The target is a phage tail assembly protein from Desulfovibrionaceae, possibly a single domain of it: MPQTKEIKSGIPQDDNVFTLSAPYTTPAGEELKEVRPKTRFTVRDMREVNRLTDRPEDYEIAGVAIMCGLPVEDLLDMDARDYMPLRDRFFDLVGAPKVVS

The starting design was a 65-residue helical minibinder: SYEEDFQRRKKLFFELIKEYGLDLGDDDLLVIESQLKVAFLKGDPVEEMKALAKRLVEERDARRQ

A model of the two together, with the target as the first chain:
């Protein structure tokens, strides 16, 4: 059975949902168990990231914040093992070639 | 600094692709700059920037049919 289906391991029935490795209590006291990032990153979204920061070194976390609908502070304290896949998704939405033939 | 390095690489990237004959409006430039910021943050930014340049040429060629 080829894995183009990766069925599932119980996580990606919906590629829009990232389940955190453990529950995470944000600085505001909310518990996060999953994040639902955007599936597309639009020109408007890119403009919003640029309004949050004009420093290229801060573009990553600001972009992940816009993608996830979370304040930057929630991402700063997130377990890095959960943050990195979200960052990779953001990189894929902005930097990945759209290979559609 | 990080920002100075990025601005220098951005300038060089746009100078390099200037000869590709791309028809880029303001929104195209915003998208490319965002993609450059992502490329600069990845672990091999030279390869990511090369891939971006290749994609821009491929998109141009596809538009010309």

The site comprised the target's helical residues M46, R47, N50, P56, E57, Y59, E60, F91 and V94 and their neighbors, including a loop around P97. The binder's second helix lay across it, while the first reached P56 and E57 and the third touched P97. All structures and binding outcomes here come from computation, not measurement. Each trial altered the baseline, meaning the best design up to that point.

The first trial was V31N, in the binder's second helix, where the valine rested against the target's M46. Its predicted effect on binding was unfavorable, and the variant could not be placed on the target with confidence. Asparagine's polar amide is probably a poor partner for methionine, and it also suits a helix less well.

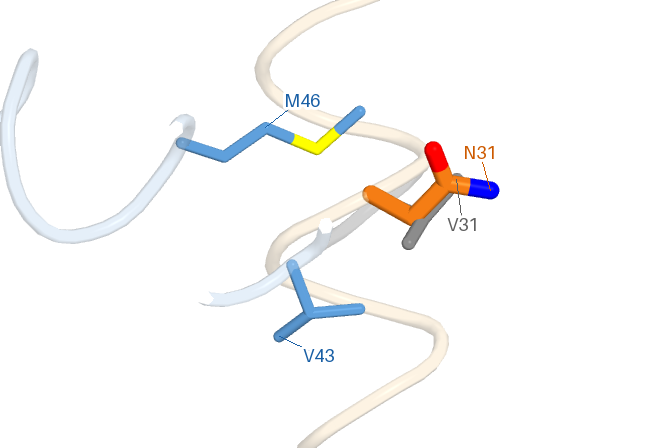
V31N laid onto the earlier design's pose, with the old side chain gray, the new one orange, and the target's V43 and M46 blue. In every panel, a dashed line is a polar contact in that particular model; the text goes by what most predictions agree on, which may be fewer bonds.

Trial 2 paired Y2F with Q35N. The binder's Y2 lay against the target's P56 and E57, while Q35 touched the target's V94 and hydrogen-bonded to its backbone. Swapped into the baseline, the pair impaired predicted binding and left no reliable pose. The shorter asparagine may not have reached that backbone, though the missing tyrosine hydroxyl could also have mattered.

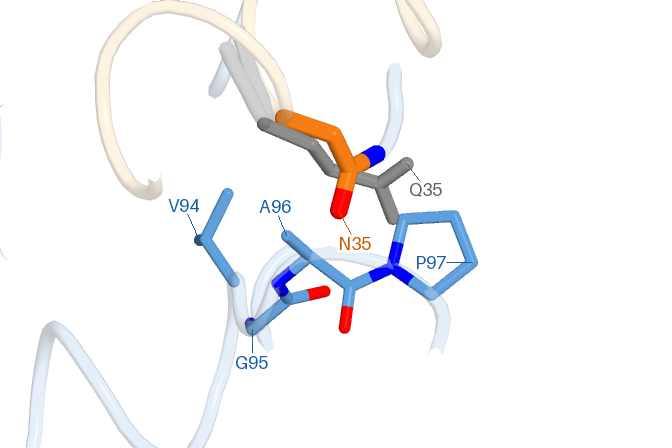
Q35N beside the target's V94, G95, A96 and P97.

Trial 3 combined L30F, at a leucine lying on the target's M46 and R47, with Q35M, at the glutamine bonded to V94. The computed result was a loss for complex formation, with the binder's placement uncertain. A rigid ring may have fitted poorly where leucine sat, and methionine cannot replace an amide's hydrogen bonding, but the two effects could not be separated.

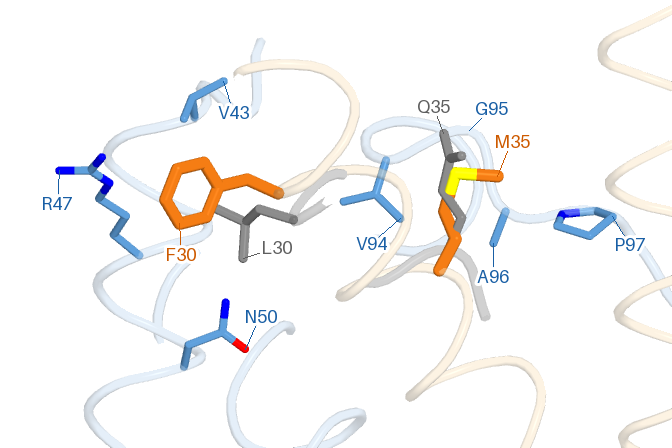
L30F and Q35M with the target's V43, R47, N50 and V94 through P97.

Trial 4 made the single swap L41D, where the binder's leucine leaned on the target's E60 and F91. Carrying it, the binder was predicted to interact more weakly than the baseline, and no dependable pose emerged. Aspartate would remove the hydrophobic cover from F91 and put a negative charge beside E60, both plausible costs.

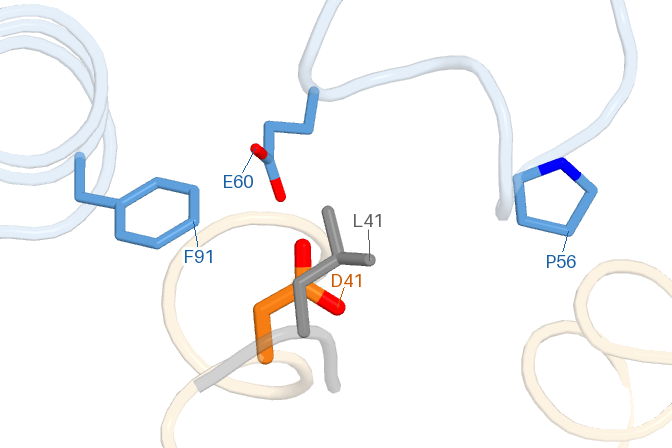
L41D laid onto the earlier design's pose, near the target's P56, E60 and F91.

Trial 5 joined V31F, at the contact with the target's M46, to R55E, at the third-helix arginine touching the target's P97. The modelled effect on binding was unfavorable, again without a trustworthy pose. The ring may have been too bulky, or the shorter, oppositely charged glutamate unsuited to the target's loop.

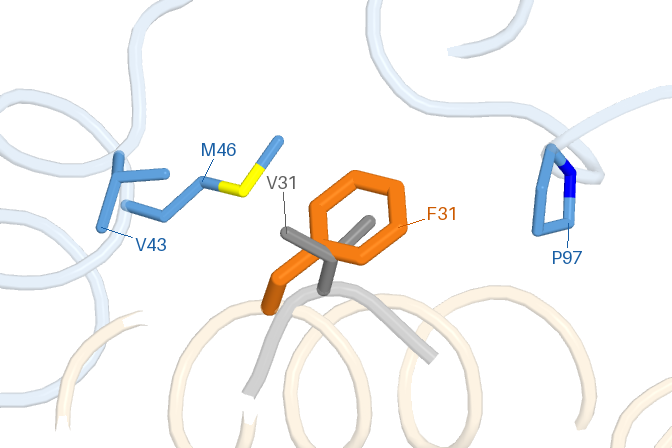
V31F, with the target's V43, M46 and P97 drawn.

Trial 6 brought in Q7E in the binder's first helix and E33Y in its second, where neither original residue touched the target consistently. Together they greatly boosted predicted binding, and the variant became the baseline.

Neither new side chain made a steady contact either, but the first helix engaged differently. The binder's Y2 and E3 left the target, F14 settled on P56, and K10 formed a salt bridge with E57. In the second helix, D27 picked up the target's V43. The swaps presumably acted indirectly, through the packing or orientation of the binder's helices, and neither can be credited alone.

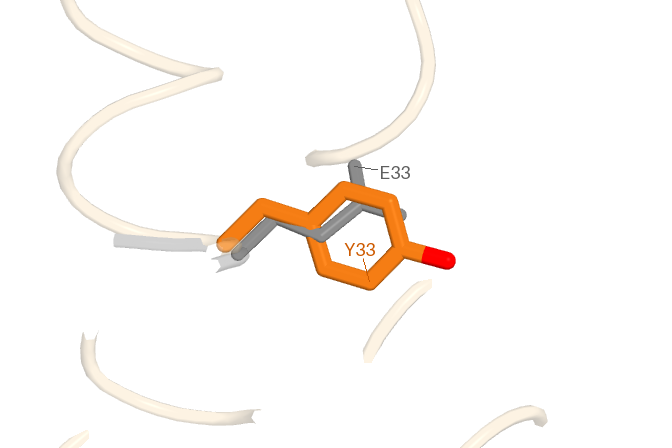
E33Y, with no target residue close enough to be drawn.

Trial 7 tested S34N with K42R. The binder's serine hydrogen-bonded to the target's Y59, and its lysine lay on F91. The predicted consequence for the complex was a loss. Yet N34 kept the bond and added packing on M46 and Y59, while R42 kept F91, reached K98 and bonded to the backbone of A96. The binder's L24 also gained a backbone bond to R47, although K37 lost its bond to N50. The contacts do not readily explain the outcome, and more of them did not mean a better design.

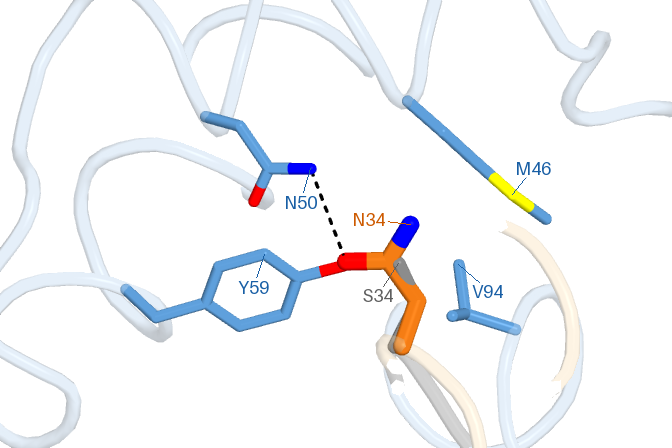
S34N among the target's M46, N50, Y59 and V94.

Trial 8 coupled L41F with E48Q. The binder's L41 now nestled among the target's E57, Y59, E60 and F91, whereas E48, in the third helix, had no steady partner on the target. With both swaps, the computed interaction was far weaker than the baseline's and the pose was unresolved. Phenylalanine may have overfilled a space suited to leucine, though E48Q could have contributed.

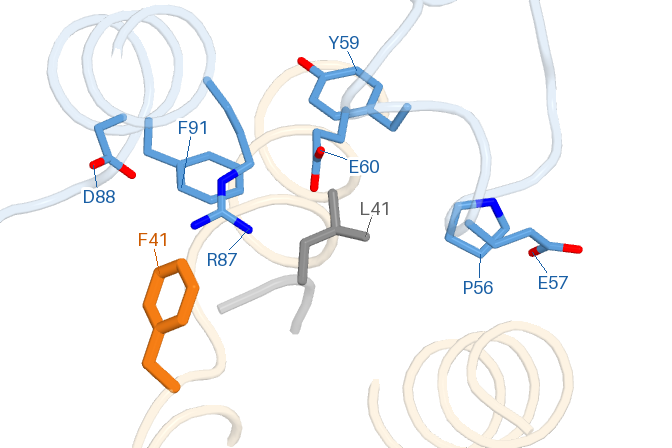
L41F laid onto the earlier design's pose, with target residues including E57, Y59, E60 and F91.

Trial 9 put that same E48Q with R55M. In this baseline, the binder's R55 hydrogen-bonded to the backbone of the target's P97 and rested on V99. The predicted effect was strongly unfavorable, and no convincing placement was found. Methionine, like the earlier glutamate, cannot donate that bond. However, E48Q was never tried alone and may account for part of both large losses.

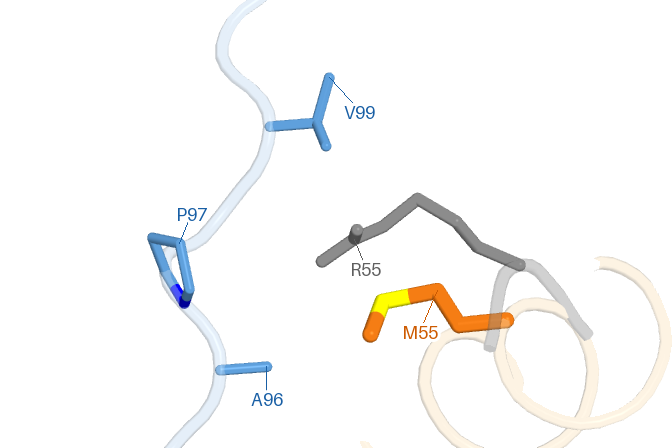
R55M laid onto the earlier design's pose, beside the target's A96, P97 and V99.

Trial 10 was G25E, in the loop before the binder's second helix, where the glycine had no lasting contact with the target. Introduced into the baseline, it improved predicted binding and was carried forward. E25 only grazed the target's R47, but the binder's L24 gained a backbone hydrogen bond to that arginine, S34 bonded to N50, and K37 reached P56. Replacing glycine may have steadied the loop, and the added negative charge probably suited R47.

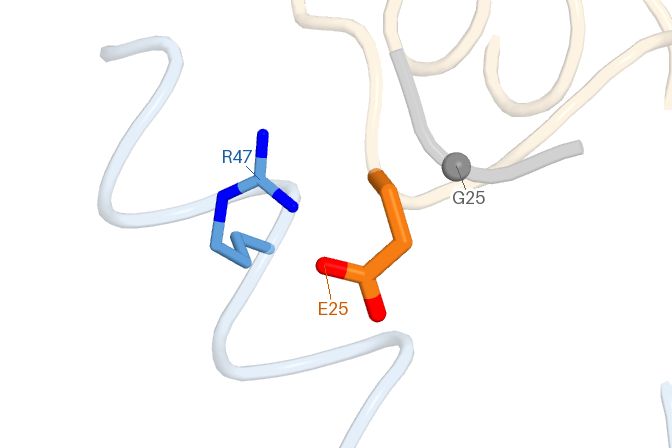
G25E near the target's R47.

Trial 11 paired L24T with S34L. The binder's L24 touched the target's N50 as well as bonding to R47, and S34 sat against M46 while hydrogen-bonding to N50. The computed result was a large loss in binding. T24 preserved the backbone bond but gave up N50. L34 packed against M46, N50 and Y59 without a hydrogen bond, and the binder's L30 came off M46. Both replacements for S34 were larger than serine, so space may be tight there, but each came with a second swap.

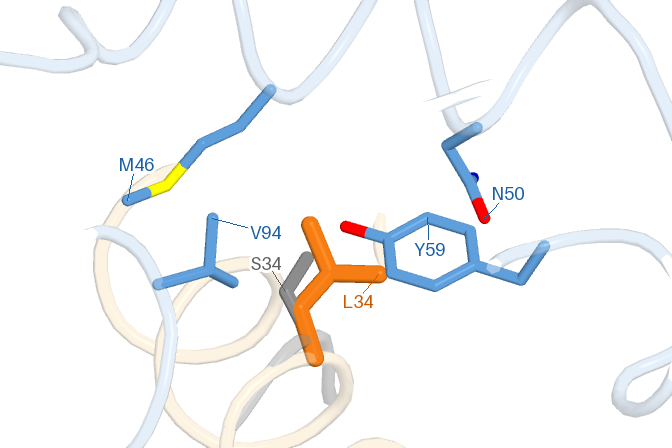
S34L with the target's M46, N50, Y59 and V94.

Trial 12 was M49I, at a third-helix residue with no regular target contact. This binder was predicted to hold the target far more weakly than the baseline did. The isoleucine also stayed clear of the target, but the binder's F13 lost P56 and S34 lost its bond to N50. The contacts say little about the cause, though a β-branched side chain might have disturbed the binder's own packing.

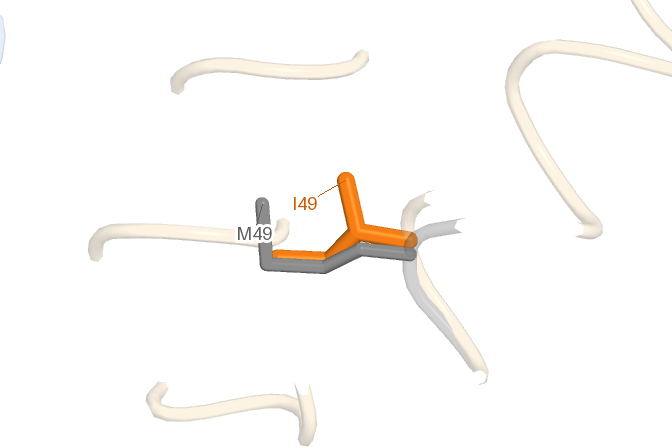
M49I, which has no target residue near enough to show.

Trial 13 made the swap V31A, at a valine that in this baseline only brushed the target's V43 and M46. Its modelled effect on binding was strongly unfavorable. Alanine retained just a faint touch on M46. Taken with V31N, this suggests that valine's hydrophobic bulk mattered more than its light contacts implied.

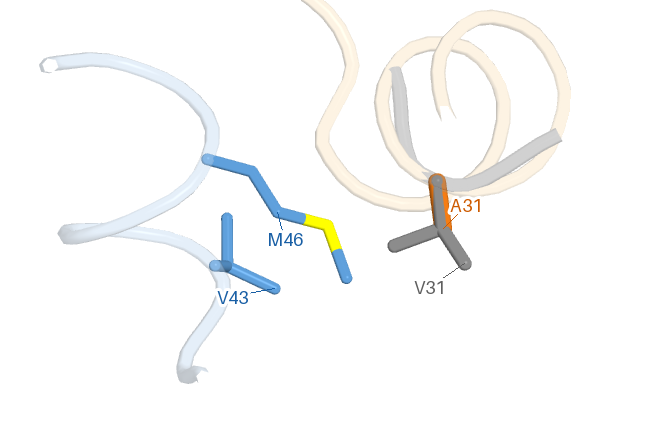
V31A opposite the target's V43 and M46.

Trial 14 combined L29D and K37M in the second helix. The binder's L29 had no steady target contact, while K37 hydrogen-bonded to N50 and lay along P56 and Y59. The pair strengthened predicted binding and gave the next baseline.

M37 kept the packing on P56 and Y59, and D29 made no steady contact. Methionine may supply the useful nonpolar part of lysine without the cost of burying a charge, though the gain belongs to the pair. The binder's F6 came onto the target's E57, and E7 approached that like charge. Q35 left G95, and the F13 and S34 contacts lost with M49I disappeared here too, so their loss alone was unlikely to explain that result.

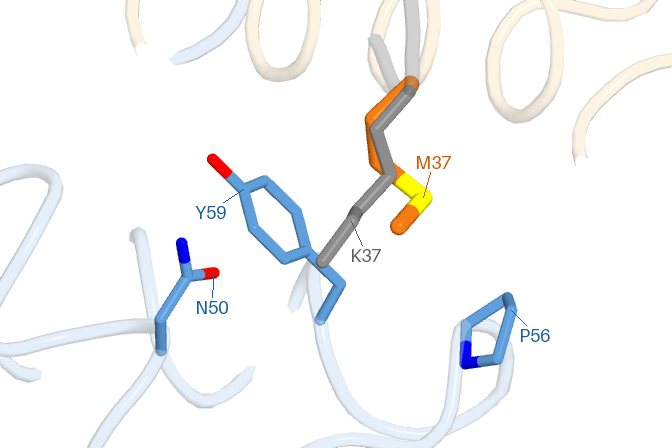
K37M with the target's N50, P56 and Y59.

Trial 15 introduced V31I and Q35I, where the binder's valine touched the target's M46 and its glutamine now rested on A96. The prediction for the complex was a loss. I31 packed on V43 instead of M46, and I35 merely skimmed V94 through A96. The binder's Y33 gained N50, but R55 lost V99, and F6 and E7 moved off E57. Either isoleucine might have nudged the helix out of its preferred seat.

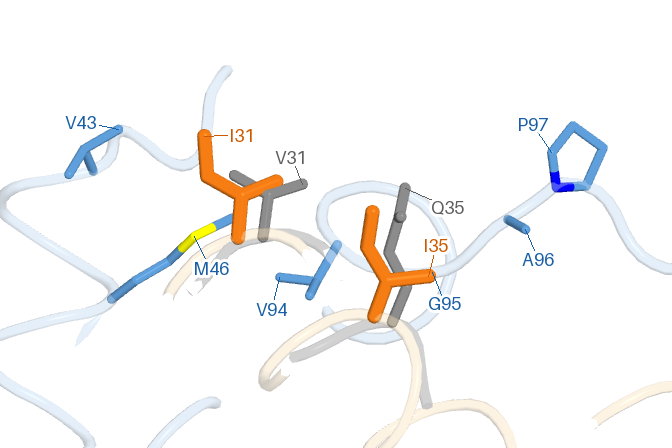
V31I and Q35I with the target's V43, M46 and V94 through P97.

Trial 16 changed that glutamine on the target's A96 by itself, with Q35L. The variant's computed interaction was weaker than the baseline's. Leucine settled on V94 and G95 instead, and the binder's V38 gained F90 while F6 lost E57. Since asparagine, methionine and isoleucine had also appeared in poorer designs, this stretch of target backbone seemed to prefer glutamine's combination of reach and polarity.

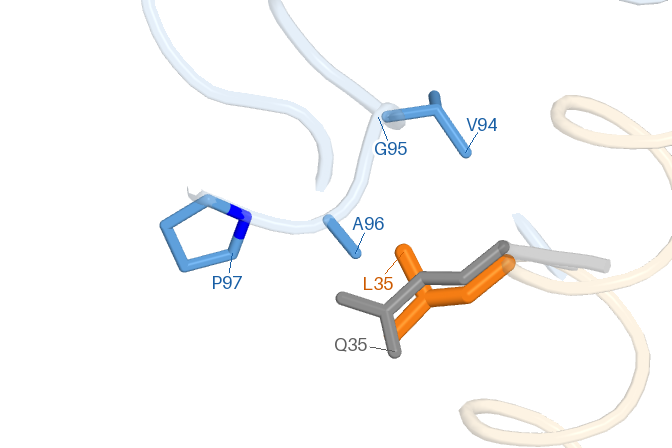
Q35L alongside the target's V94, G95, A96 and P97.

Trial 17 paired F6Y, at the ring touching the target's E57, with L41G, at the leucine set against Y59, E60 and F91. The predicted effect on binding was unfavorable. Y6 hardly reached E57, and G41 lost Y59 and scarcely met E60 or F91. The binder's Y33 gained N50, and E7 drew away from E57. Glycine probably left a gap and loosened the helix, although F6Y may share the cost.

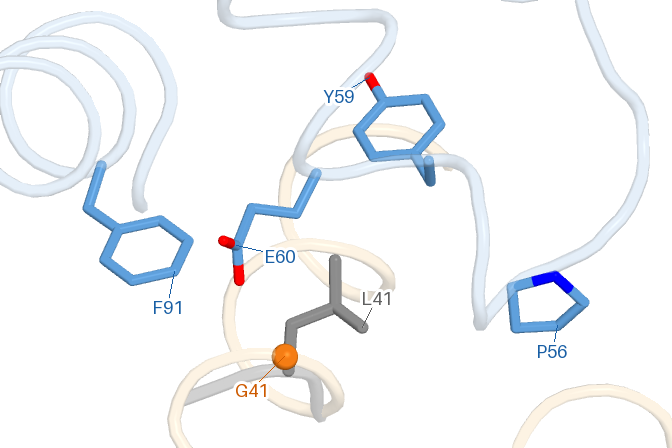
L41G facing the target's P56, Y59, E60 and F91.

The best design overall came from trial 14 and carried Q7E, G25E, L29D, E33Y and K37M. It had a confidently modelled interface and was predicted to bind far better than the start: SYEEDFERRKKLFFELIKEYGLDLEDDDDLVIYSQLMVAFLKGDPVEEMKALAKRLVEERDARRQ

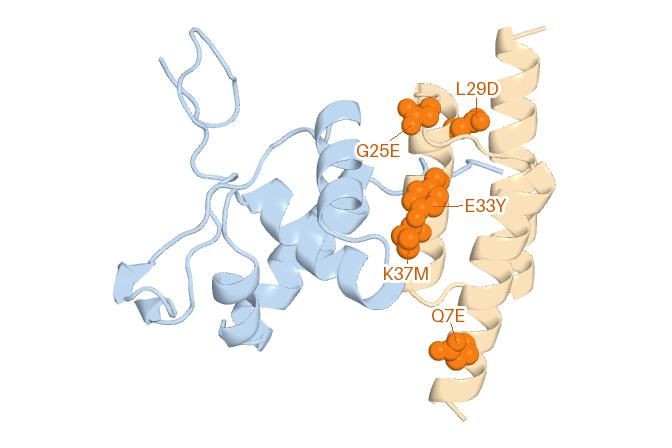
The whole final complex, with the target pale blue, the binder pale orange, and side chains that differ from the start as orange spheres.

Against this target, the predictions favor a second helix with closely fitted nonpolar side chains. That means the binder's L30 and V31 on M46, M37 on P56 and Y59, V38 on F91 and V94, and L41 among Y59, E60 and F91. Between them, they favor a small polar residue at 34, able to bond to Y59 or N50, and glutamine at 35 beside the target's loop.

Around that core, the favored design met the target's R47 with the binder's acidic D27 and the backbone of L24 and E25, and its E57 with K10. The binder's F14 and F40 covered P56, K42 lay on F91, and R55 offered a hydrogen bond to the backbone of P97.

The clearest swaps to avoid, each predicted to weaken binding on its own, are a polar or smaller residue at binder position 31, aspartate at 41, leucine at 35 and isoleucine at 49. Paired swaps also cast doubt on extra bulk at 30, 31, 34 and 41 and on replacing R55. Every predicted gain involved a position with no steady target contact beforehand, so the predictions favor exploring the interface's surroundings while preserving its close fit.